Client: How can a minibinder cover greasy helical residues and the charged loops beside them on a 3D domain-containing protein from Paenibacillus?

The target is: MKLLKVVSGAALSSAMLLTIASGAFAQASSPVAKEASDVSVTLDGKTTTFSSAEIDRLAAQNNVDANALRKAIESGPDEERRFSPFSKLPQLKNKGITTQEQLDQANAQRLSSTGEPLVKSKAASKSSSFSALSTISKTNQDSTAYNWTGNQTANGNWPALGICAVHRQIDIGGSTYAPVIPFGKLLSTNKDIWLPDGVGYKSDFTVDDTGSGPNRTAYWIDIYYHNDTQSAINYGVIKLDYTYTS

My starting binder is: MRRSRLLREALEEARRFYRRLQSYDVNEAVTLLAAFMLRLFRKMRERGASEEDIEEVKRILDEYRDRIRRR

Folding the sequences together gives this model.
Amino acid sequence: MKLLKVVSGAALSSAMLLTIASGAFAQASSPVAKEASDVSVTLDGKTTTFSSAEIDRLAAQNNVDANALRKAIESGPDEERRFSPFSKLPQLKNKGITTQEQLDQANAQRLSSTGEPLVKSKAASKSSSFSALSTISKTNQDSTAYNWTGNQTANGNWPALGICAVHRQIDIGGSTYAPVIPFGKLLSTNKDIWLPDGVGYKSDFTVDDTGSGPNRTAYWIDIYYHNDTQSAINYGVIKLDYTYTS
Amino acid sequence: MRRSRLLREALEEARRFYRRLQSYDVNEAVTLLAAFMLRLFRKMRERGASEEDIEEVKRILDEYRDRIRRR
Repeated sequence: MKLLKVVSGAALSSAMLLTIASGAFAQASSPVAKEASDVSVTLDGKTTTFSSAEIDRLAAQNNVDANALRKAIESGPDEERRFSPFSKLPQLKNKGITTQEQLDQANAQRLSSTGEPLVKSKAASKSSSFSALSTISKTNQDSTAYNWTGNQTANGNWPALGICAVHRQIDIGGSTYAPVIPFGKLLSTNKDIWLPDGVGYKSDFTVDDTGSGPNRTAYWIDIYYHNDTQSAINYGVIKLDYTYTS
Repeated sequence: MRRSRLLREALEEARRFYRRLQSYDVNEAVTLLAAFMLRLFRKMRERGASEEDIEEVKRILDEYRDRIRRR
């Protein structure tokens, strides 16, 4: 009877099994009672099973929780998670953000590593210069942020604040590795976006890189944040409109 | 040394995945990276990649994990 409330945690085991069964694992193999800790994932209609021994070995090699690893495997190869301020922004947790509505409001207020709003609405100004016939508009596109990776951009430059990455044609159903917006195009966003290192707010970004954004919109943009990792984490996913001249 | 097509494709897939992990907290990012390693190595073996090429990809992904933990 010592610490044995923990032993009654067998209900926890059942809940974990139910969670595994309700995930991608559920389509898997018929009838294997002995492989409750094995994990199956379906890729392009093909089911692959990873043994518990493989999972436990990899969890140990990476110093991660094996049950968390099982859940991540079950989520599939292209799993992406939206930014959550609760796990990454102690400042927001310290403000008492504990409900979904509060979380949605905090996401709307997204703050830099130094407390500036990452995104501000621009002063309303209808474009009073006539749009050229070559002006292209993209609406309601996903935007994200990324940091220095030690590499040049896909265009062969050292990255600088004020650039962004876009999908490649092949990432949106095309046939080439070319960017979906040509390198060098200047995107004019409908919101002011805070950038680190004394740059401050900008609403124009040069396409200079490519990236992969599975489950992002076709004309997603990824905004470069240099070494300000906390601001890039806080950015999460923000909807933007933008224009450029073709 | 010479990089095979399978090795080059795997390294690019790894770089693209690593970029996405920058929006996650450290523990979640490392866990997702470990899951990615398992799936990527299975795919590489199924496509006939050598164990030497798989070890090279592993070395790069281990460096990405270490960078995540240094954040």

Consultant: Initially, binder helix 2 lies against the target's Phe50, Leu58, Leu69 and Ile73, while helix 1 meets loops around target Thr210. All structures and binding changes here are computed, not measured.

Client: Binder Gln22, in helix 1, grazes target Tyr146 through Thr149; Ala35, in helix 2, rests on target Ala72 and Ile73. Would Q22V+A35I be worth keeping?

Consultant: No, predicted binding declines sharply, with no reliable pose. Isoleucine may crowd a snug contact, though losing glutamine could also matter.

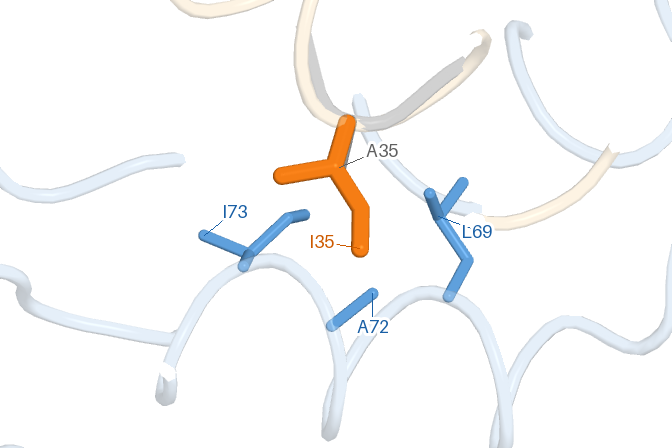
A35I on the earlier pose beside target Leu69, Ala72 and Ile73, with the old side chain gray, the new orange and the target blue. The close-ups each come from a single predicted structure, whose polar contacts are dashed; the discussion ignores those that don't recur across predictions.

Client: Binder Phe17 in helix 1 and Arg45 in helix 2 have no steady partners. With F17Y+R45Q, would binding get stronger?

Consultant: Yes, it is predicted to, making this the incumbent. Tyr17 meets target Pro77, while Gln45 stays free. The pose shifts, bringing binder Arg39 and Arg42 onto target Leu43. Aromatic rings pack well against proline, but either mutation could be responsible.

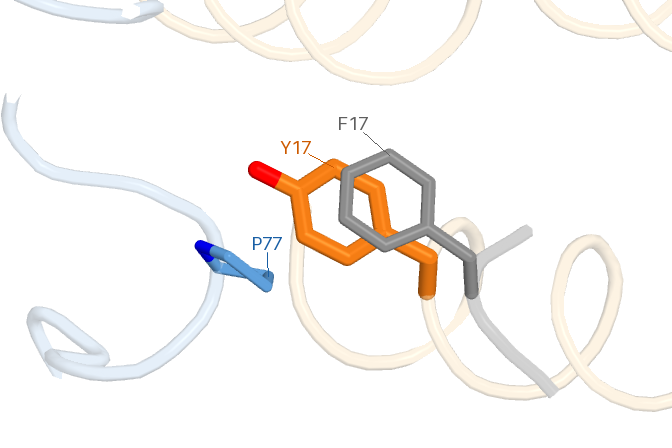
F17Y beside target Pro77.

Client: Binder Tyr24, in a loop, packs against target Arg81 and hydrogen-bonds to its backbone; Ala34, in helix 2, touches target Leu58. Is Y24Q+A34K deleterious?

Consultant: Yes, severely so in the prediction, which finds no dependable pose. Lysine may bury a charge against leucine, and the tyrosine ring goes too.

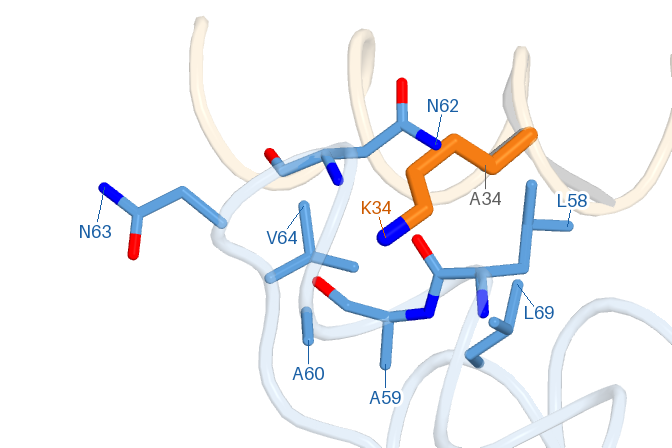
A34K on the earlier pose, near target Leu58, Asn62 and Leu69.

Client: Binder Arg19, in helix 1, contacts target Tyr146 and Thr210 and pairs with Asp209 and Asp222. Binder Leu38, in helix 2, touches target Met16, Phe50, Leu58 and Ile73. Is R19Q+L38V neutral?

Consultant: No, it is predicted to be detrimental. Gln19 holds nothing steadily, and Val38 reaches only target Phe50 and Leu58. Lost charge pairing and thinner packing are both plausible causes.

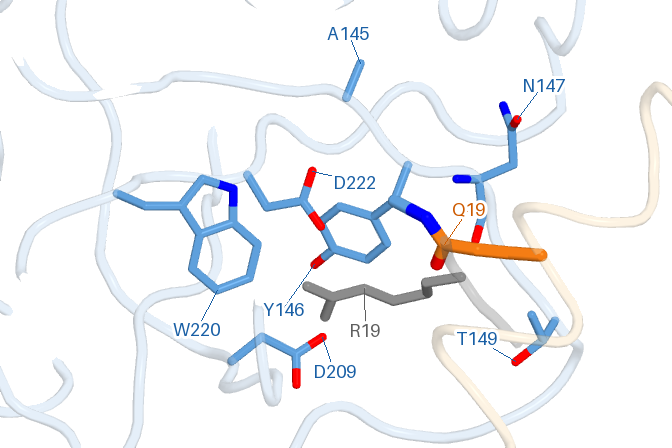
R19Q near target Tyr146, Asp209 and Asp222.

Client: Binder Gln45 and helix 3's Glu51 lack steady contacts. Is Q45V+E51D an upgrade over the incumbent?

Consultant: No, a predicted downgrade. Neither replacement finds a partner, and binder Tyr24 and Glu28 lose contacts with target Arg81. The cause may be indirect, since valine and aspartate favor helices less.

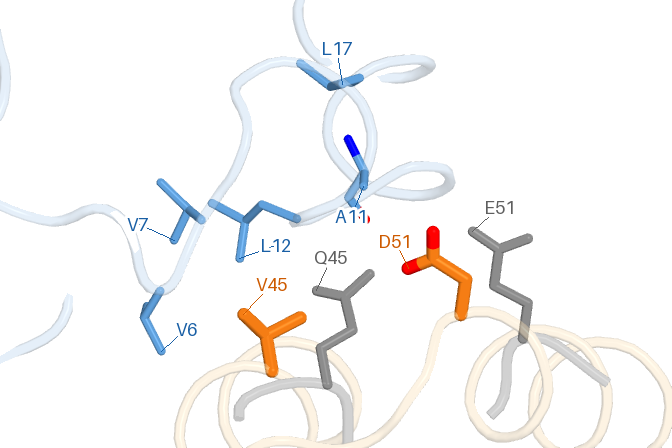
Q45V+E51D with target Val6, Val7, Leu12 and Leu17.

Client: Binder Arg20, in helix 1, lies on target Pro77 and Pro214; Ala35 sits on target Ala72 and Ile73. Should I keep R20N+A35L?

Consultant: No, modelled binding falls steeply, and no convincing pose emerges. Both variants enlarging binder Ala35 fare badly, suggesting limited room, although each carries another mutation.

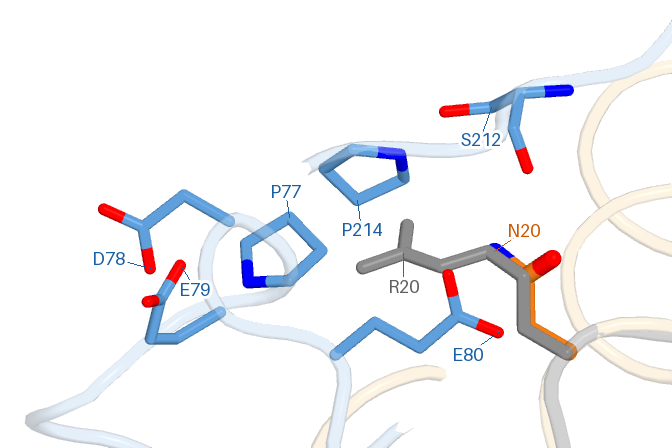
R20N on the earlier pose, near target Pro77, Asp78 and Pro214.

Client: Binder Arg20 touches those prolines, and Glu46, in helix 2, brushes target Lys46 and Thr48. Would R20E+E46I strengthen binding?

Consultant: Yes, the prediction is stronger, and this becomes the incumbent. Glu20 only skims target Ser212 through Pro214, while Ile46 packs against target Lys46. Lysine's hydrocarbon stem can suit a nonpolar neighbor, which may explain the gain.

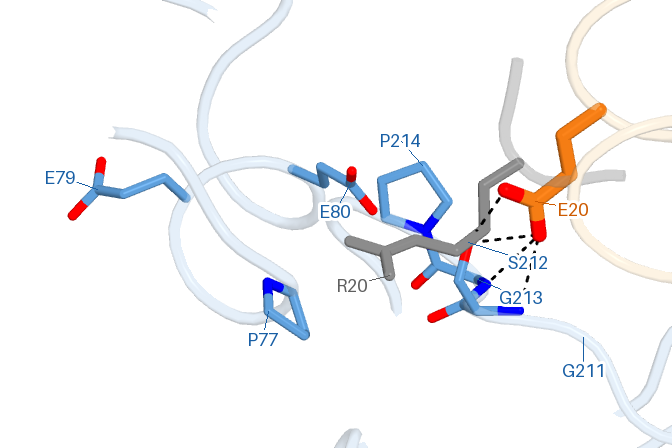
R20E near target Pro77, Ser212 and Pro214.

Client: Binder Leu32, in helix 2, grazes target Ala72; Ile54, in helix 3, has no steady target contact. Is L32A+I54M harmful?

Consultant: Yes, computed binding weakens. Neither replacement engages the target. So little contact is lost that altered packing within the binder may be responsible.

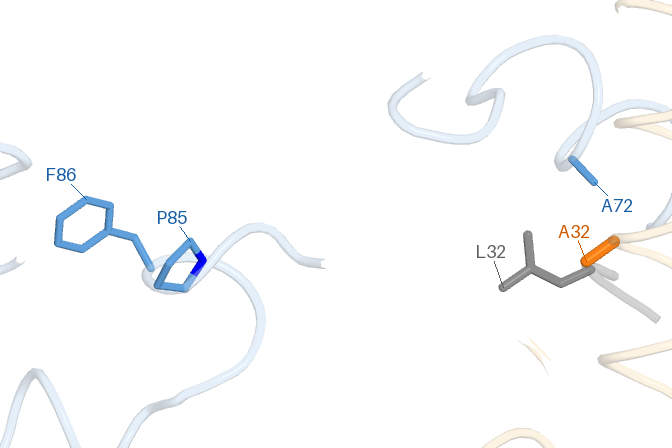
L32A near target Ala72, Pro85 and Phe86.

Client: Binder Arg16, in helix 1, touches target Thr210, Gly211 and the like-charged Arg168; Ile46 rests on target Lys46. Is R16N+I46E neutral?

Consultant: No, it is expected to hurt. Asn16 touches target Gly211 and hydrogen-bonds to Ser212, and binder Glu46 forms a salt bridge with target Lys46. Such exposed polar contacts may not repay the lost packing.

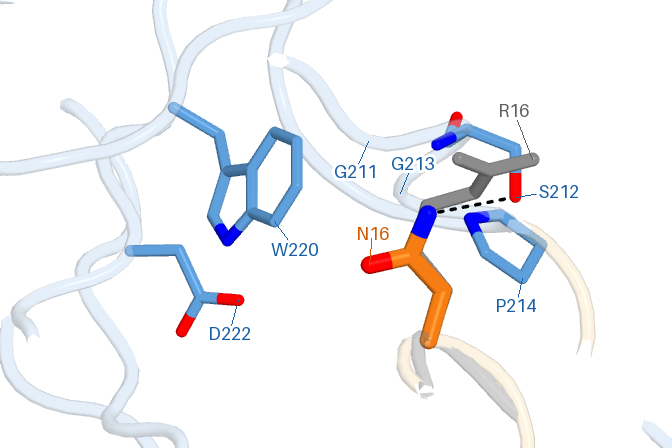
R16N near target Gly211 and Ser212, with the old binder laid onto the new pose.

Client: In binder helix 2, Glu28 has no steady partner and Arg47 forms a salt bridge with target Asp44. Is E28F+R47Y an upgrade?

Consultant: No, a large predicted downgrade, with a different pose. Tyr47 touches and hydrogen-bonds to target Asp44, but cannot pair charges. Phe28 finds no partner, perhaps leaving a greasy ring exposed.

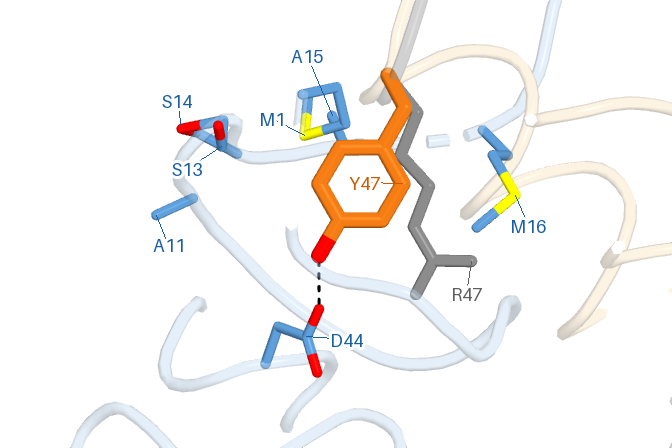
R47Y near target Met16 and Asp44, with the old binder laid onto the new pose.

Client: Binder Leu38 contacts target Phe50, Leu58 and Ile73; Arg42, a turn along, lies on target Leu43, Thr48 and Phe50. Is L38W+R42M worth adopting?

Consultant: No, predicted binding drops heavily, leaving no trustworthy pose. Tryptophan may overfill the patch, and methionine lacks arginine's polar tip.

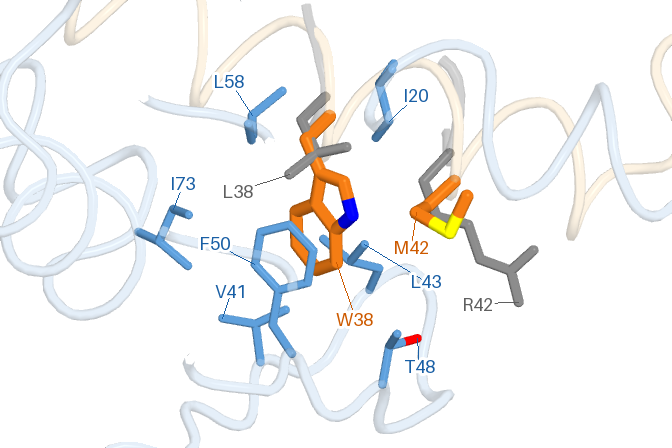
L38W+R42M among target Leu43, Phe50, Leu58 and Ile73.

Client: Binder Arg47 pairs with target Asp44, while Glu55, in helix 3, has no steady partner. Would R47E+E55I tighten binding?

Consultant: No, it is predicted to weaken instead. Glu47 puts a negative charge near target Asp44, a likely source of repulsion, and Ile55 gains nothing. Binder Ile46 also leaves target Lys46.

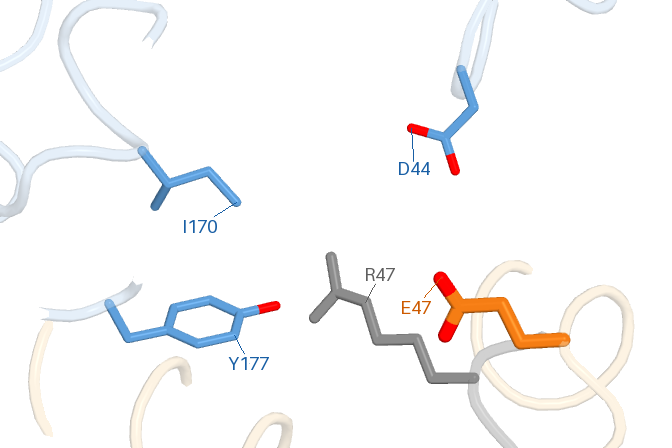
R47E with target Asp44, Ile170 and Tyr177.

Client: In the incumbent, binder Tyr24 and helix 3's Lys58 lack steady contacts. Is Y24W+K58Q deleterious?

Consultant: No, it is computed to be about neutral, so the incumbent stays. Trp24 touches target Arg82 and Ser87 and makes a backbone hydrogen bond to Gln91; binder Gln58 grazes target Met1 and Leu3. These contacts may be too peripheral to help.

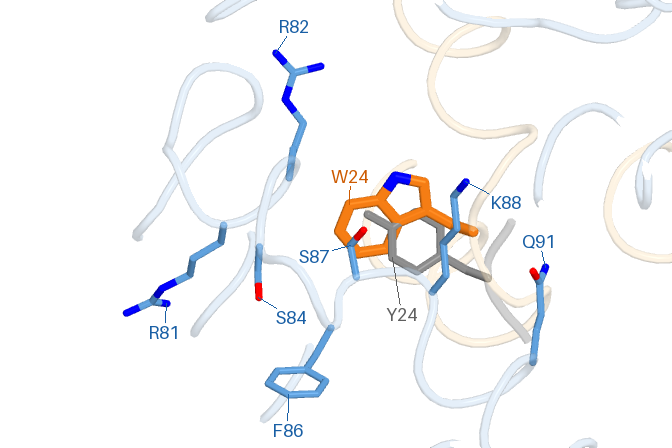
Y24W near target Arg82, Ser87 and Gln91.

Client: Binder Leu38 sits against target Phe50, Leu58 and Ile73, and Glu51 is unengaged. Is L38F+E51M neutral?

Consultant: No, the prediction is unfavorable. Phe38 keeps those partners and adds target Ala21 and Glu54, while Met51 brushes target Ser14. The extra contacts don't explain the decline; the rigid ring may fit less well.

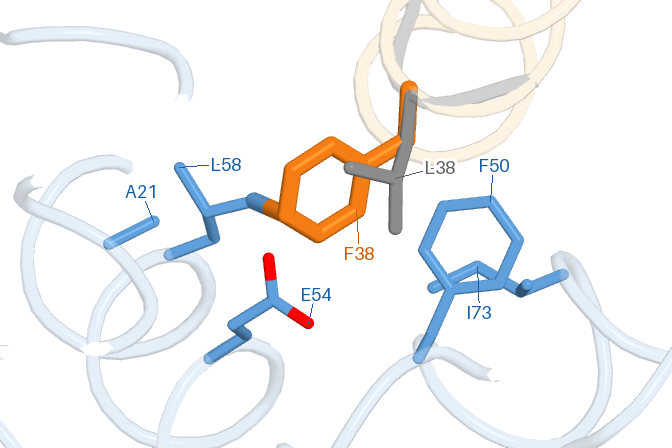
L38F among target Phe50, Leu58 and Ile73, with the old binder laid onto the new pose.

Client: Binder Ser23, in helix 1, skims target Gln91. Binder Arg39, in helix 2, touches target Ile73 and Gly76 and hydrogen-bonds to Ile73's backbone. Does S23A+R39E improve on the incumbent?

Consultant: No, it is a modelled step down. Ala23 meets target Lys88; Glu39 touches target Leu43, Phe50 and Gly76 and pairs with Arg82. Glutamate cannot donate arginine's hydrogen bond to the backbone, which may outweigh those gains.

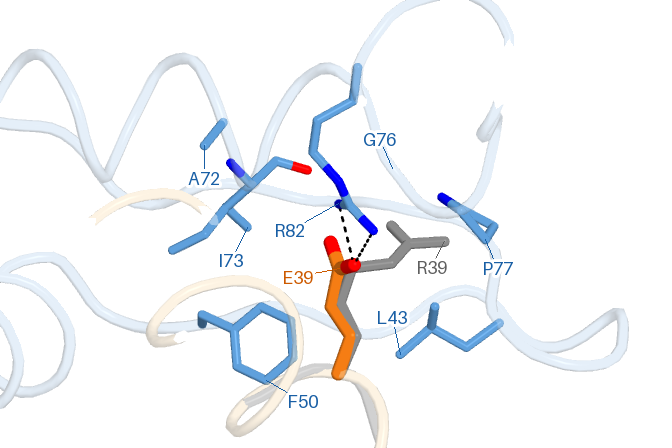
R39E near target Ile73, Gly76 and Arg82, with the old binder laid onto the new pose.

Client: Binder Tyr24 has no steady partner, and Ile46 packs against target Lys46. Would Y24N+I46S be worth keeping?

Consultant: No, expected binding declines. Asn24 only grazes target Lys88, and Ser46 target Asp44. Losing isoleucine's packing is a plausible cause, consistent with the glutamate variant there.

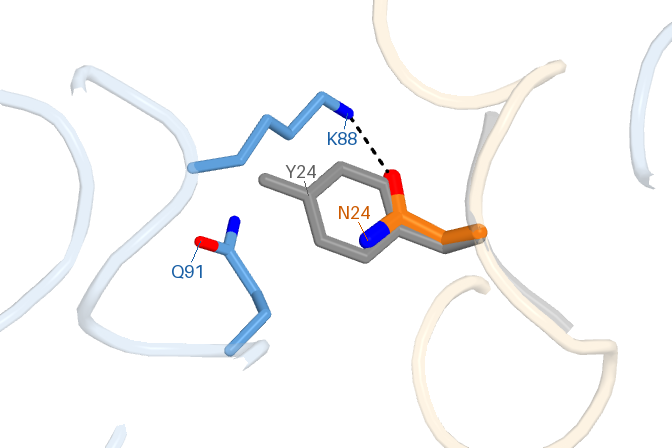
Y24N near target Lys88 and Gln91, with the old binder laid onto the new pose.

Client: Binder Glu20 skims target Ser212 through Pro214, and Ala34 touches target Leu58. With E20R+A34L, would binding get stronger?

Consultant: Yes, it is predicted to, and both mutations are kept. Arg20 packs against target Asp78 and Pro214, and Leu34 against target Leu58 and Asn62. Leucine may fill spare room, while arginine suits an acidic neighbor. Arginine's return also hints that Ile46 drove the earlier gain.

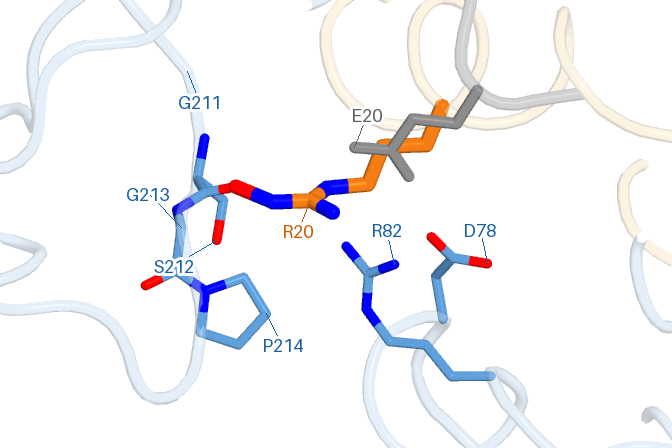
E20R near target Asp78, Arg82 and Pro214.

Client: Which design is best overall?

Consultant: That variant, which carries F17Y+A34L+R45Q+E46I relative to the start. It is predicted to bind far better, with a confidently modelled interface.

Its sequence is: MRRSRLLREALEEARRYYRRLQSYDVNEAVTLLLAFMLRLFRKMQIRGASEEDIEEVKRILDEYRDRIRRR

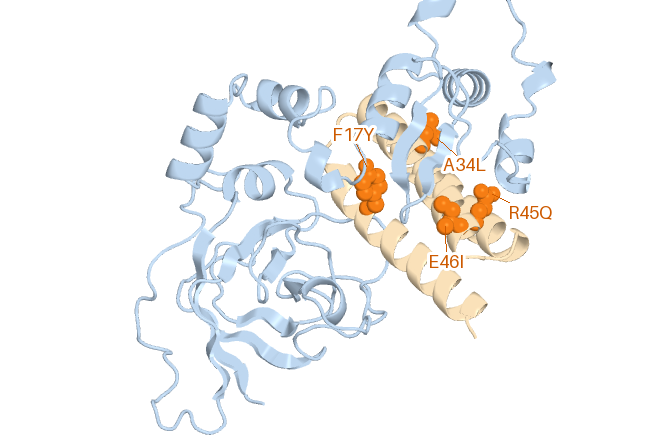
The final complex, with the target pale blue, the binder pale orange and side chains differing from the start as orange spheres.

Client: What does this target want from a binder?

Consultant: The predictions favor a closely fitted nonpolar face on binder helix 2: leucine at 34 and 38 against the target's Leu58 patch, small alanine at 35 against target Ala72 and Ile73, and isoleucine at 46 along target Lys46.

Around it, they favor binder arginines: Arg19 by target Asp222, Arg39 at target Ile73's backbone, Arg42 across target Phe50 toward Glu54, and Arg47 by target Asp44. Binder Tyr17 accompanies a predicted gain, though it holds no steady contact in the final model.

They disfavor enlarging binder position 35, lysine at 34, aromatics or valine at 38, polar residues at 46, and acids at 39 or 47. Because the mutations come in pairs, each individual preference remains an inference.